Editing a nanobody against a Hirschia DUF6898 protein

The target is a DUF6898 domain-containing protein from Hirschia, or possibly one domain of it: MSKTGQIYLEFARVGNAMEVRAIDALDGLEVSFMAPVNTPEAEITLISRQKLAYVRKRQAENRAKQEAQEAAKKPDNRRGIIV

The starting nanobody, numbered sequentially along its chain: EVQLLESGGGLVQAGDSLRLSCAASGRTSSINAMGWFRQAPGKEREFVAAINLGDGSTYYADSVKGRFTISRDNAKNTVYLQMNSLKPEDTAIYYCAAEEFLPGFVGFASDDYDYWGQGTQVTVSS

The predicted pose of the binder on its target:
């Protein structure tokens, strides 16, 4: 049985803000954001899960776009002919 | 779609100042934060500074705090990076980046940002 939804949170204080790094335990995807130092842990977890999902979707969309762009850039049907 | 155009890079001497600009165009109403990253030769791209476009809050990497200032032009969706007291270790390609994620949450890693400029070279000679 697979475990899903586990995330690892890392915190570092920067002045009146806290740097949050959220890492998906399954594949190591990392996202980050600044939060106030007194932000409740439940809110941090919610935002972290939302950002992981958002970034994962963007990365999947970018891979699909890059593959389409690579296919469009293959000019092997074209030859230089010296006349 | 959002396009980012950097300008203002160049070659300067240590101790000099330089101001970078980044103009955002296109669907700019969706952008919640803008920032600057840099990549020195042989190193990974690193966070420099960011600004929350909603409330104007600013964030800086420790290596530039007190020397660099990020600011914005409210009318033009343009951000600036004022770089004072430049050091040879500030030599890098500087990239402007923009983030669409929820208002009020400013990322500080490259993967947090959705749009990127082409970069502008800053070279600080000793």
């Amino acid at each position: 049985m697979s475990k899903t939804g586990q995330i690892y949170l890392e915190f570092a204080r920067v002045g009146n803000a806290m740097e949050v790094r959220a890492i998906d335990a399954l594949d190591g995807l990392e996202v980050s954001f600044m939060a106030p130092v007194n932000t409740p842990e439940a809110e941090i977890t919610l935002i972290s899960r939302q950002k992981l999902a958002y970034v994962r979707k963007r990365q999947a969309e970018n891979r699909a776009k890059q593959e389409a762009q690579e296919a469009a850039k293959k000019p092997d049907n074209r030859r230089g002919i010296i006349v | 779609e959002v396009q980012l155009l950097e300008s203002g890079g160049g070659l300067v001497q240590a101790g000099d100042s330089l101001r970078l600009s980044c103009a955002a165009s296109g669907r700019t109403s969706s952008i919640n934060a803008m920032g600057w990253f840099r990549q020195a030769p042989g190193k990974e791209r690193e966070f420099v500074a960011a600004i929350n476009l909603g409330d104007g809050s600013t964030y800086y990497a420790d290596s530039v705090k007190g020397r660099f200032t990020i600011s914005r032009d409210n009318a033009k969706n343009t951000v600036y990076l004022q770089m004072n007291s430049l050091k040879p270790e500030d030599t890098a390609i500087y990239y402007c980046a923009a983030e669409e994620f929820l208002p009020g949450f400013v990322g500080f890693a490259s993967d947090d940002y959705d749009y990127w400029g082409q970069g502008t070279q800053v070279t600080v000679s000793s």

All structures and binding effects described here are computed predictions, and none has been measured.

What happens with F101I? The binder's Phe101, in the CDR3 loop, lies against a target helix at Ile47, Gln50, Lys51 and Tyr54. Compared with the reference, meaning the best design so far and for now the starting one, the modelled interface deteriorates sharply. The variant cannot be placed reliably on the target. Isoleucine is also hydrophobic, but its short, branched shape probably cannot cover the helix as a flat ring does.

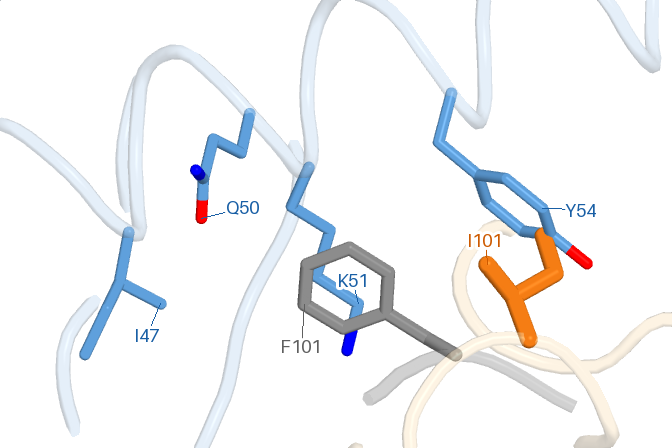
F101I laid onto the reference pose, with the old side chain gray, the new one orange and target residues Ile47, Gln50, Lys51 and Tyr54 blue. Each close-up shows one of several predicted models, with close polar atoms joined by dashes; the discussion ignores those that don't recur across predictions.

How does D112Q fare? Asp112, also in CDR3, sits against the target's Val31, Ser32 and Lys51, hydrogen bonding to the backbone and side chain of Ser32 and forming a salt bridge with Lys51. The result is a large predicted loss, with no dependable binding arrangement. Glutamine is longer and uncharged, and either difference could upset these interactions.

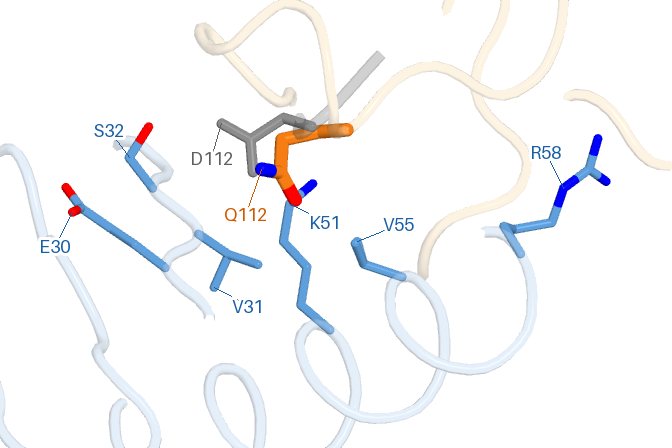
D112Q with target residues Val31, Ser32 and Lys51.

What does D111N do next door? The binder's Asp111 hydrogen bonds through its backbone to the target's Arg58. This edit is favored by the calculation and becomes part of the reference. Asn111 keeps that bond and adds one to the backbone of the target's Glu30. A likely reason is that an amide can donate a hydrogen bond to a backbone carbonyl, which a charged aspartate cannot.

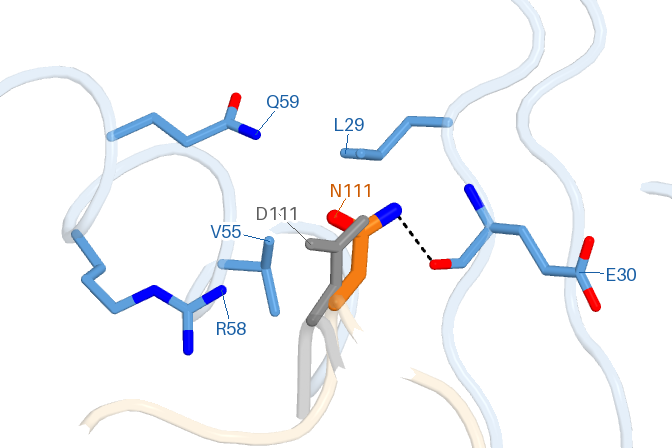
D111N with target residues Glu30, Arg58 and Gln59.

Where does Y113R lead? Tyr113 in CDR3 also makes a backbone hydrogen bond to the target's Arg58. The modelled interface deteriorates badly. Arg113 finds no lasting contact, and the nanobody shifts. Its Phe47 meets the target's Val14 and its Thr58 and Tyr59 meet Asn16, while Tyr59 leaves the target's Met34 and Phe108 leaves Glu19 and Arg21. The tyrosine may support the loop's shape, or the new positive charge may be unwelcome near Arg58.

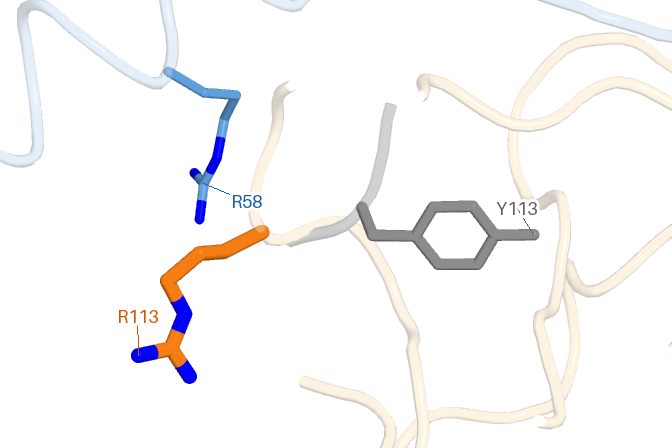
Y113R with target residue Arg58.

What about F108M? The CDR3 residue Phe108 spreads across the target's strands, touching Glu19, Val20, Arg21, Ser32, Phe33 and Met34, and its backbone hydrogen bonds to Ser32. The modelled interface is rated about the same, so the reference keeps phenylalanine. Met108 rests only on Glu19 and Met34 but retains the backbone bond, suggesting that the ring's broad coverage is dispensable.

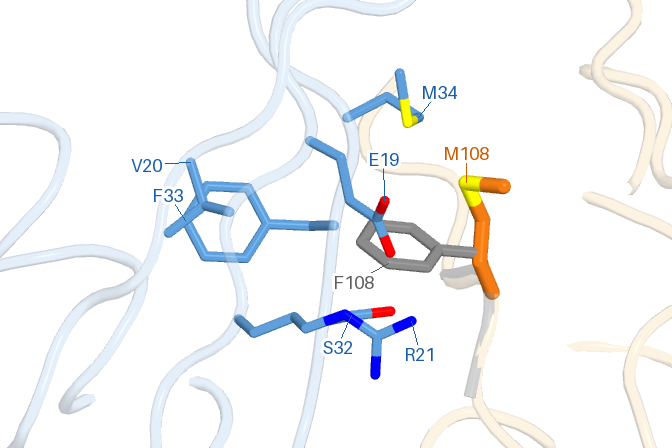
F108M with target residues Glu19, Arg21, Ser32 and Met34.

How does the loop respond to G107L? The binder's Gly107 only grazes the target's Ser32, Phe33 and Lys51. The edit is strongly disfavored by the calculation, which finds no convincing placement for the variant. There may be no room for leucine, or the loop may need a backbone conformation that only glycine adopts easily.

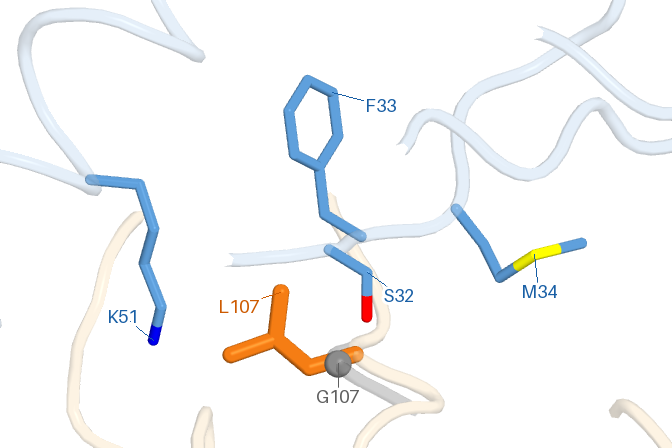
G107L with target residues Ser32, Phe33 and Lys51.

What comes of V106F? Val106 in CDR3 pairs with the target's Met34 through a hydrogen bond between their backbones. The outcome is a predicted loss. Phe106 preserves the bond, but the binder's Tyr59 loses contact with the target's Met34, Phe101 with Ile47, and Phe108 with Arg21. The bulkier side chain seems to disturb nearby packing without adding any of its own.

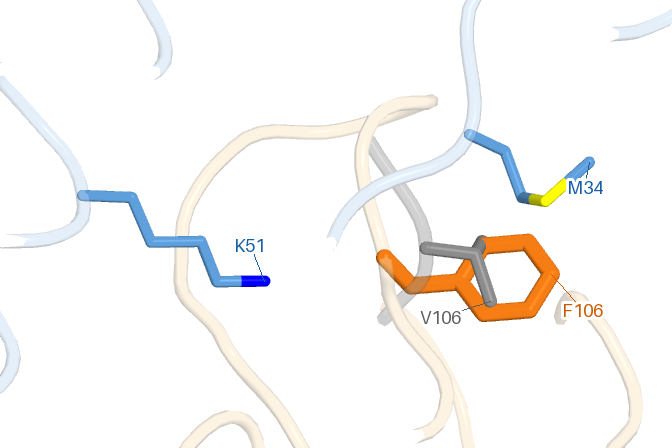
V106F with target residues Met34 and Lys51.

How does F101M compare? It replaces the binder ring that lies along the target's Ile47, Gln50, Lys51 and Tyr54. The modelled interface deteriorates, though less severely than with isoleucine. Met101 reaches Lys51 and Tyr54 but misses Ile47 and Gln50. A long, flexible side chain apparently stands in for only part of the aromatic surface.

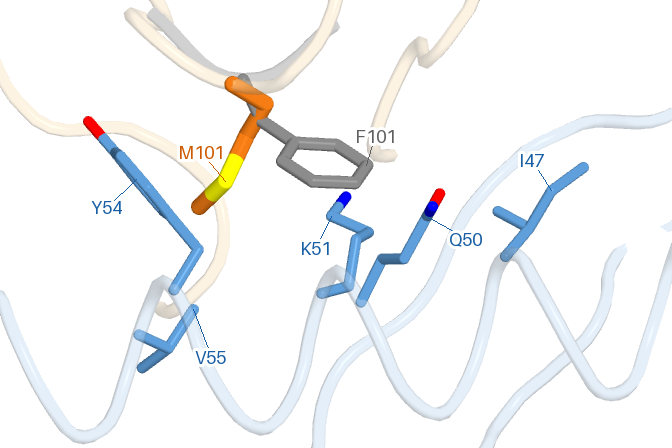
F101M with target residues Ile47, Gln50, Lys51 and Tyr54.

What is the effect of D112S? The binder's aspartate links Ser32 on a target strand to Lys51 on the helix. Serine brings a large predicted loss, and the complex has no trustworthy arrangement. Its hydroxyl can form hydrogen bonds, but it probably lacks the reach and charge to engage both partners.

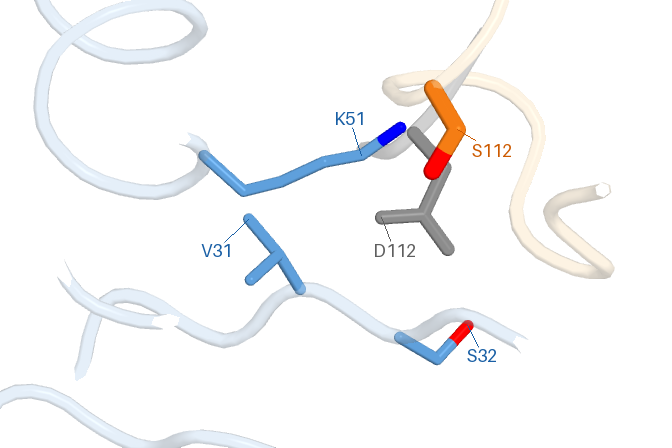
D112S with target residues Val31, Ser32 and Lys51.

What does E100D change? Glu100 in CDR3 makes only glancing contact with the target's Tyr54. The shorter acid is disfavored by the calculation. Asp100 does gain a hydrogen bond to Tyr54, so the contacts do not explain the result, and a new bond alone is no guarantee of a better design.

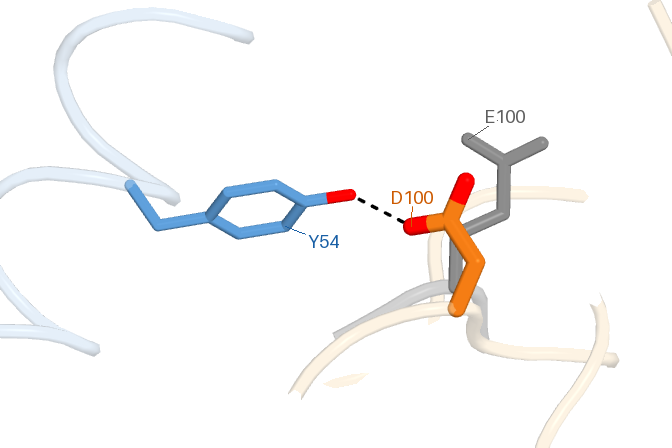
E100D with target residue Tyr54.

What happens when D112E lengthens the acid? The binder's Asp112 holds the target's Ser32 by hydrogen bonds and Lys51 by a salt bridge. The modelled interface deteriorates sharply, leaving the nanobody's position uncertain. Glutamate keeps the charge, so the extra methylene group presumably puts the carboxylate in the wrong place or crowds the site.

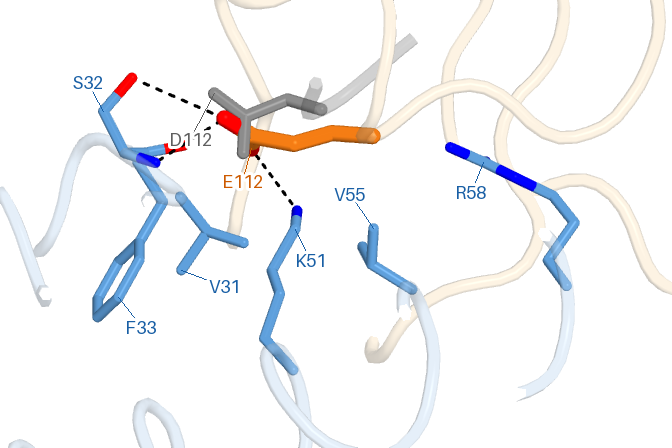
D112E with target residues Val31, Ser32, Lys51 and Arg58.

And D112F? Besides its polar bonds, the binder's aspartate fits against the target's Val31, Ser32 and Lys51. Phenylalanine is heavily disfavored by the calculation, and no reliable complex emerges. A bulky ring offers neither the salt bridge nor side-chain hydrogen bonds, and it is probably too large for the space.

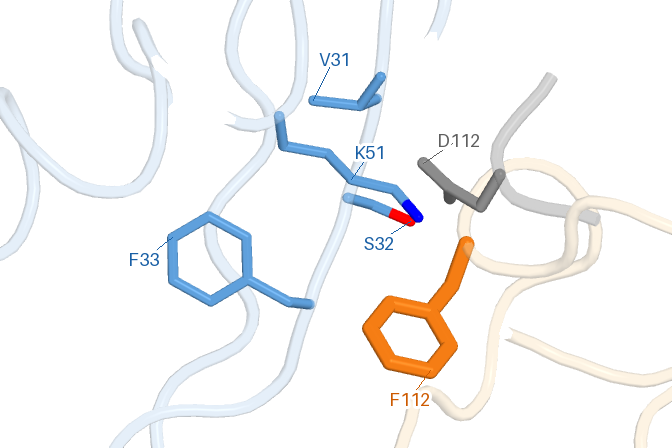
D112F with target residues Val31, Ser32, Phe33 and Lys51.

How does D112N turn out? It swaps the binder carboxylate facing the target's Ser32 and Lys51 for an amide of nearly the same size. This too is a large predicted loss, without a settled binding position. Asparagine keeps the shape and glutamate keeps the charge, yet neither substitutes, which suggests that the site needs both together.

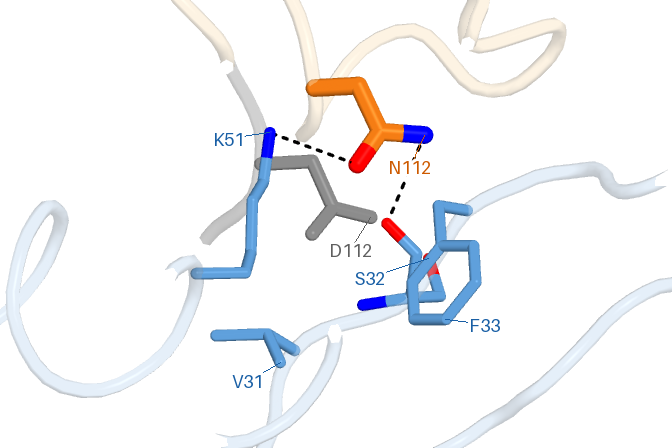
D112N with target residues Val31, Ser32 and Lys51.

What does F101I do now that the reference carries Asn111? The binder's Phe101 still contacts the target's Ile47, Gln50, Lys51 and Tyr54. Once again the modelled interface deteriorates greatly, and the variant cannot be positioned with any certainty. The added bond at Asn111 apparently does not compensate for losing the ring.

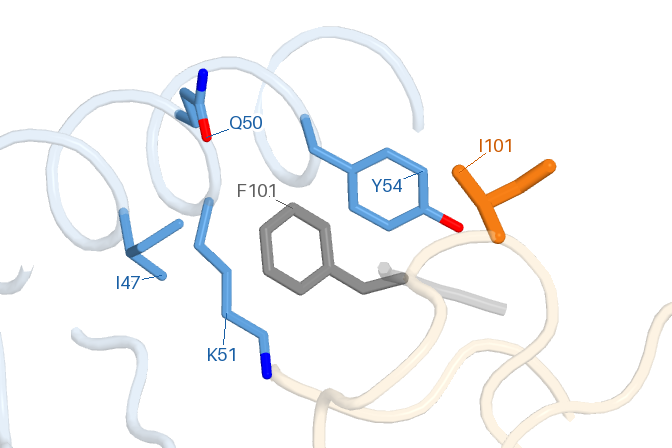
F101I laid onto the reference pose, with target residues Ile47, Gln50, Lys51 and Tyr54.

What follows from F105D? Phe105 in CDR3 makes hydrophobic contact with the target's Phe33 and Ile47. The edit produces a large predicted gain and joins D111N in the reference. Asp105 rests against the target's Met34 and forms a backbone-to-backbone hydrogen bond with it. Meanwhile the binder's Pro103 settles onto the target's Ile47 and Lys51, which Phe101 gives up. Removing the ring seems to let the loop reseat against both strand and helix. Aspartate makes no salt bridge here, so the benefit may owe more to size and backbone shape than to charge.

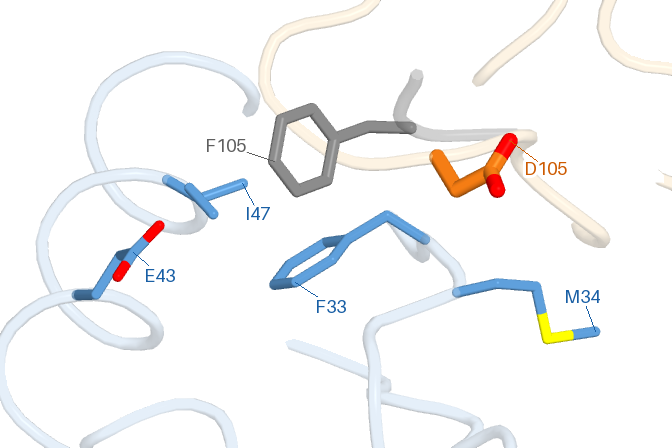
F105D with target residues Phe33, Met34 and Ile47.

How does F108I perform? The binder's Phe108 still covers the target's Glu19 through Arg21 and Ser32 through Met34, with its backbone bonded to Ser32. The calculation shows essentially no change, and the edit is not carried forward. Ile108 packs only against Glu19 but keeps the backbone bond, while the binder's Asp114 gains packing against the target's Arg58. As with methionine, the backbone interaction seems to matter more than the ring.

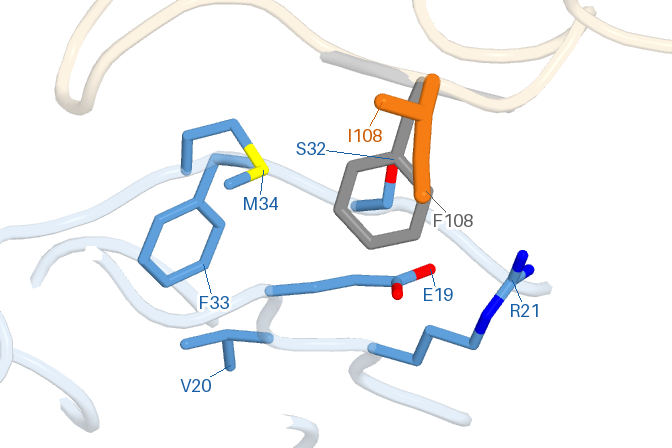
F108I with target residues Glu19, Arg21, Ser32 and Met34.

The best design overall is D111N+F105D, with a confidently modelled interface and a large predicted gain over the start: EVQLLESGGGLVQAGDSLRLSCAASGRTSSINAMGWFRQAPGKEREFVAAINLGDGSTYYADSVKGRFTISRDNAKNTVYLQMNSLKPEDTAIYYCAAEEFLPGDVGFASNDYDYWGQGTQVTVSS

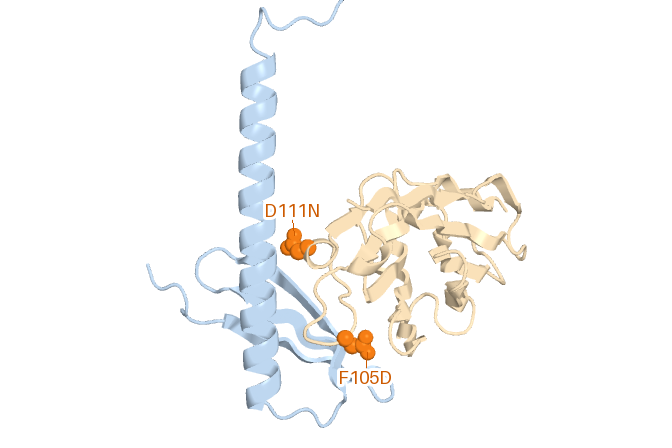
The final complex, with the target pale blue, the binder pale orange and the side chains changed by D111N+F105D as orange spheres.

So what does this target want from a binder? The predictions favor a CDR3 loop that runs along the target strand from Ser32 to Met34 while gripping the neighboring helix. The binder's Asp105 and Val106 bond backbone to backbone with Met34, and the backbones of Phe108 and Ala109 bond to Ser32. Tyr59 in CDR2 adds packing on the target's Ala17 and Met34. Aspartate is preferred to phenylalanine at binder position 105, while 108 accepts any of the hydrophobic side chains tried.

Toward the helix, the predictions favor an aromatic ring at binder position 101, against the target's Gln50 and Tyr54, with the binder's Pro103 covering Ile47 and Lys51. Binder position 112 calls for aspartate specifically, linking the target's Ser32 and Lys51. Position 111 does better with a neutral amide, which in the final model bonds to the target's Glu30 backbone and Gln59. The binder's Glu99 and Asp114 form salt bridges with the target's Lys51 and Arg58 respectively, though neither was edited.

On the binder, the calculations argue against replacing Asp112, trading the Phe101 ring for an aliphatic chain, adding bulk at Val106 or Gly107, shortening Glu100, or putting arginine at 113.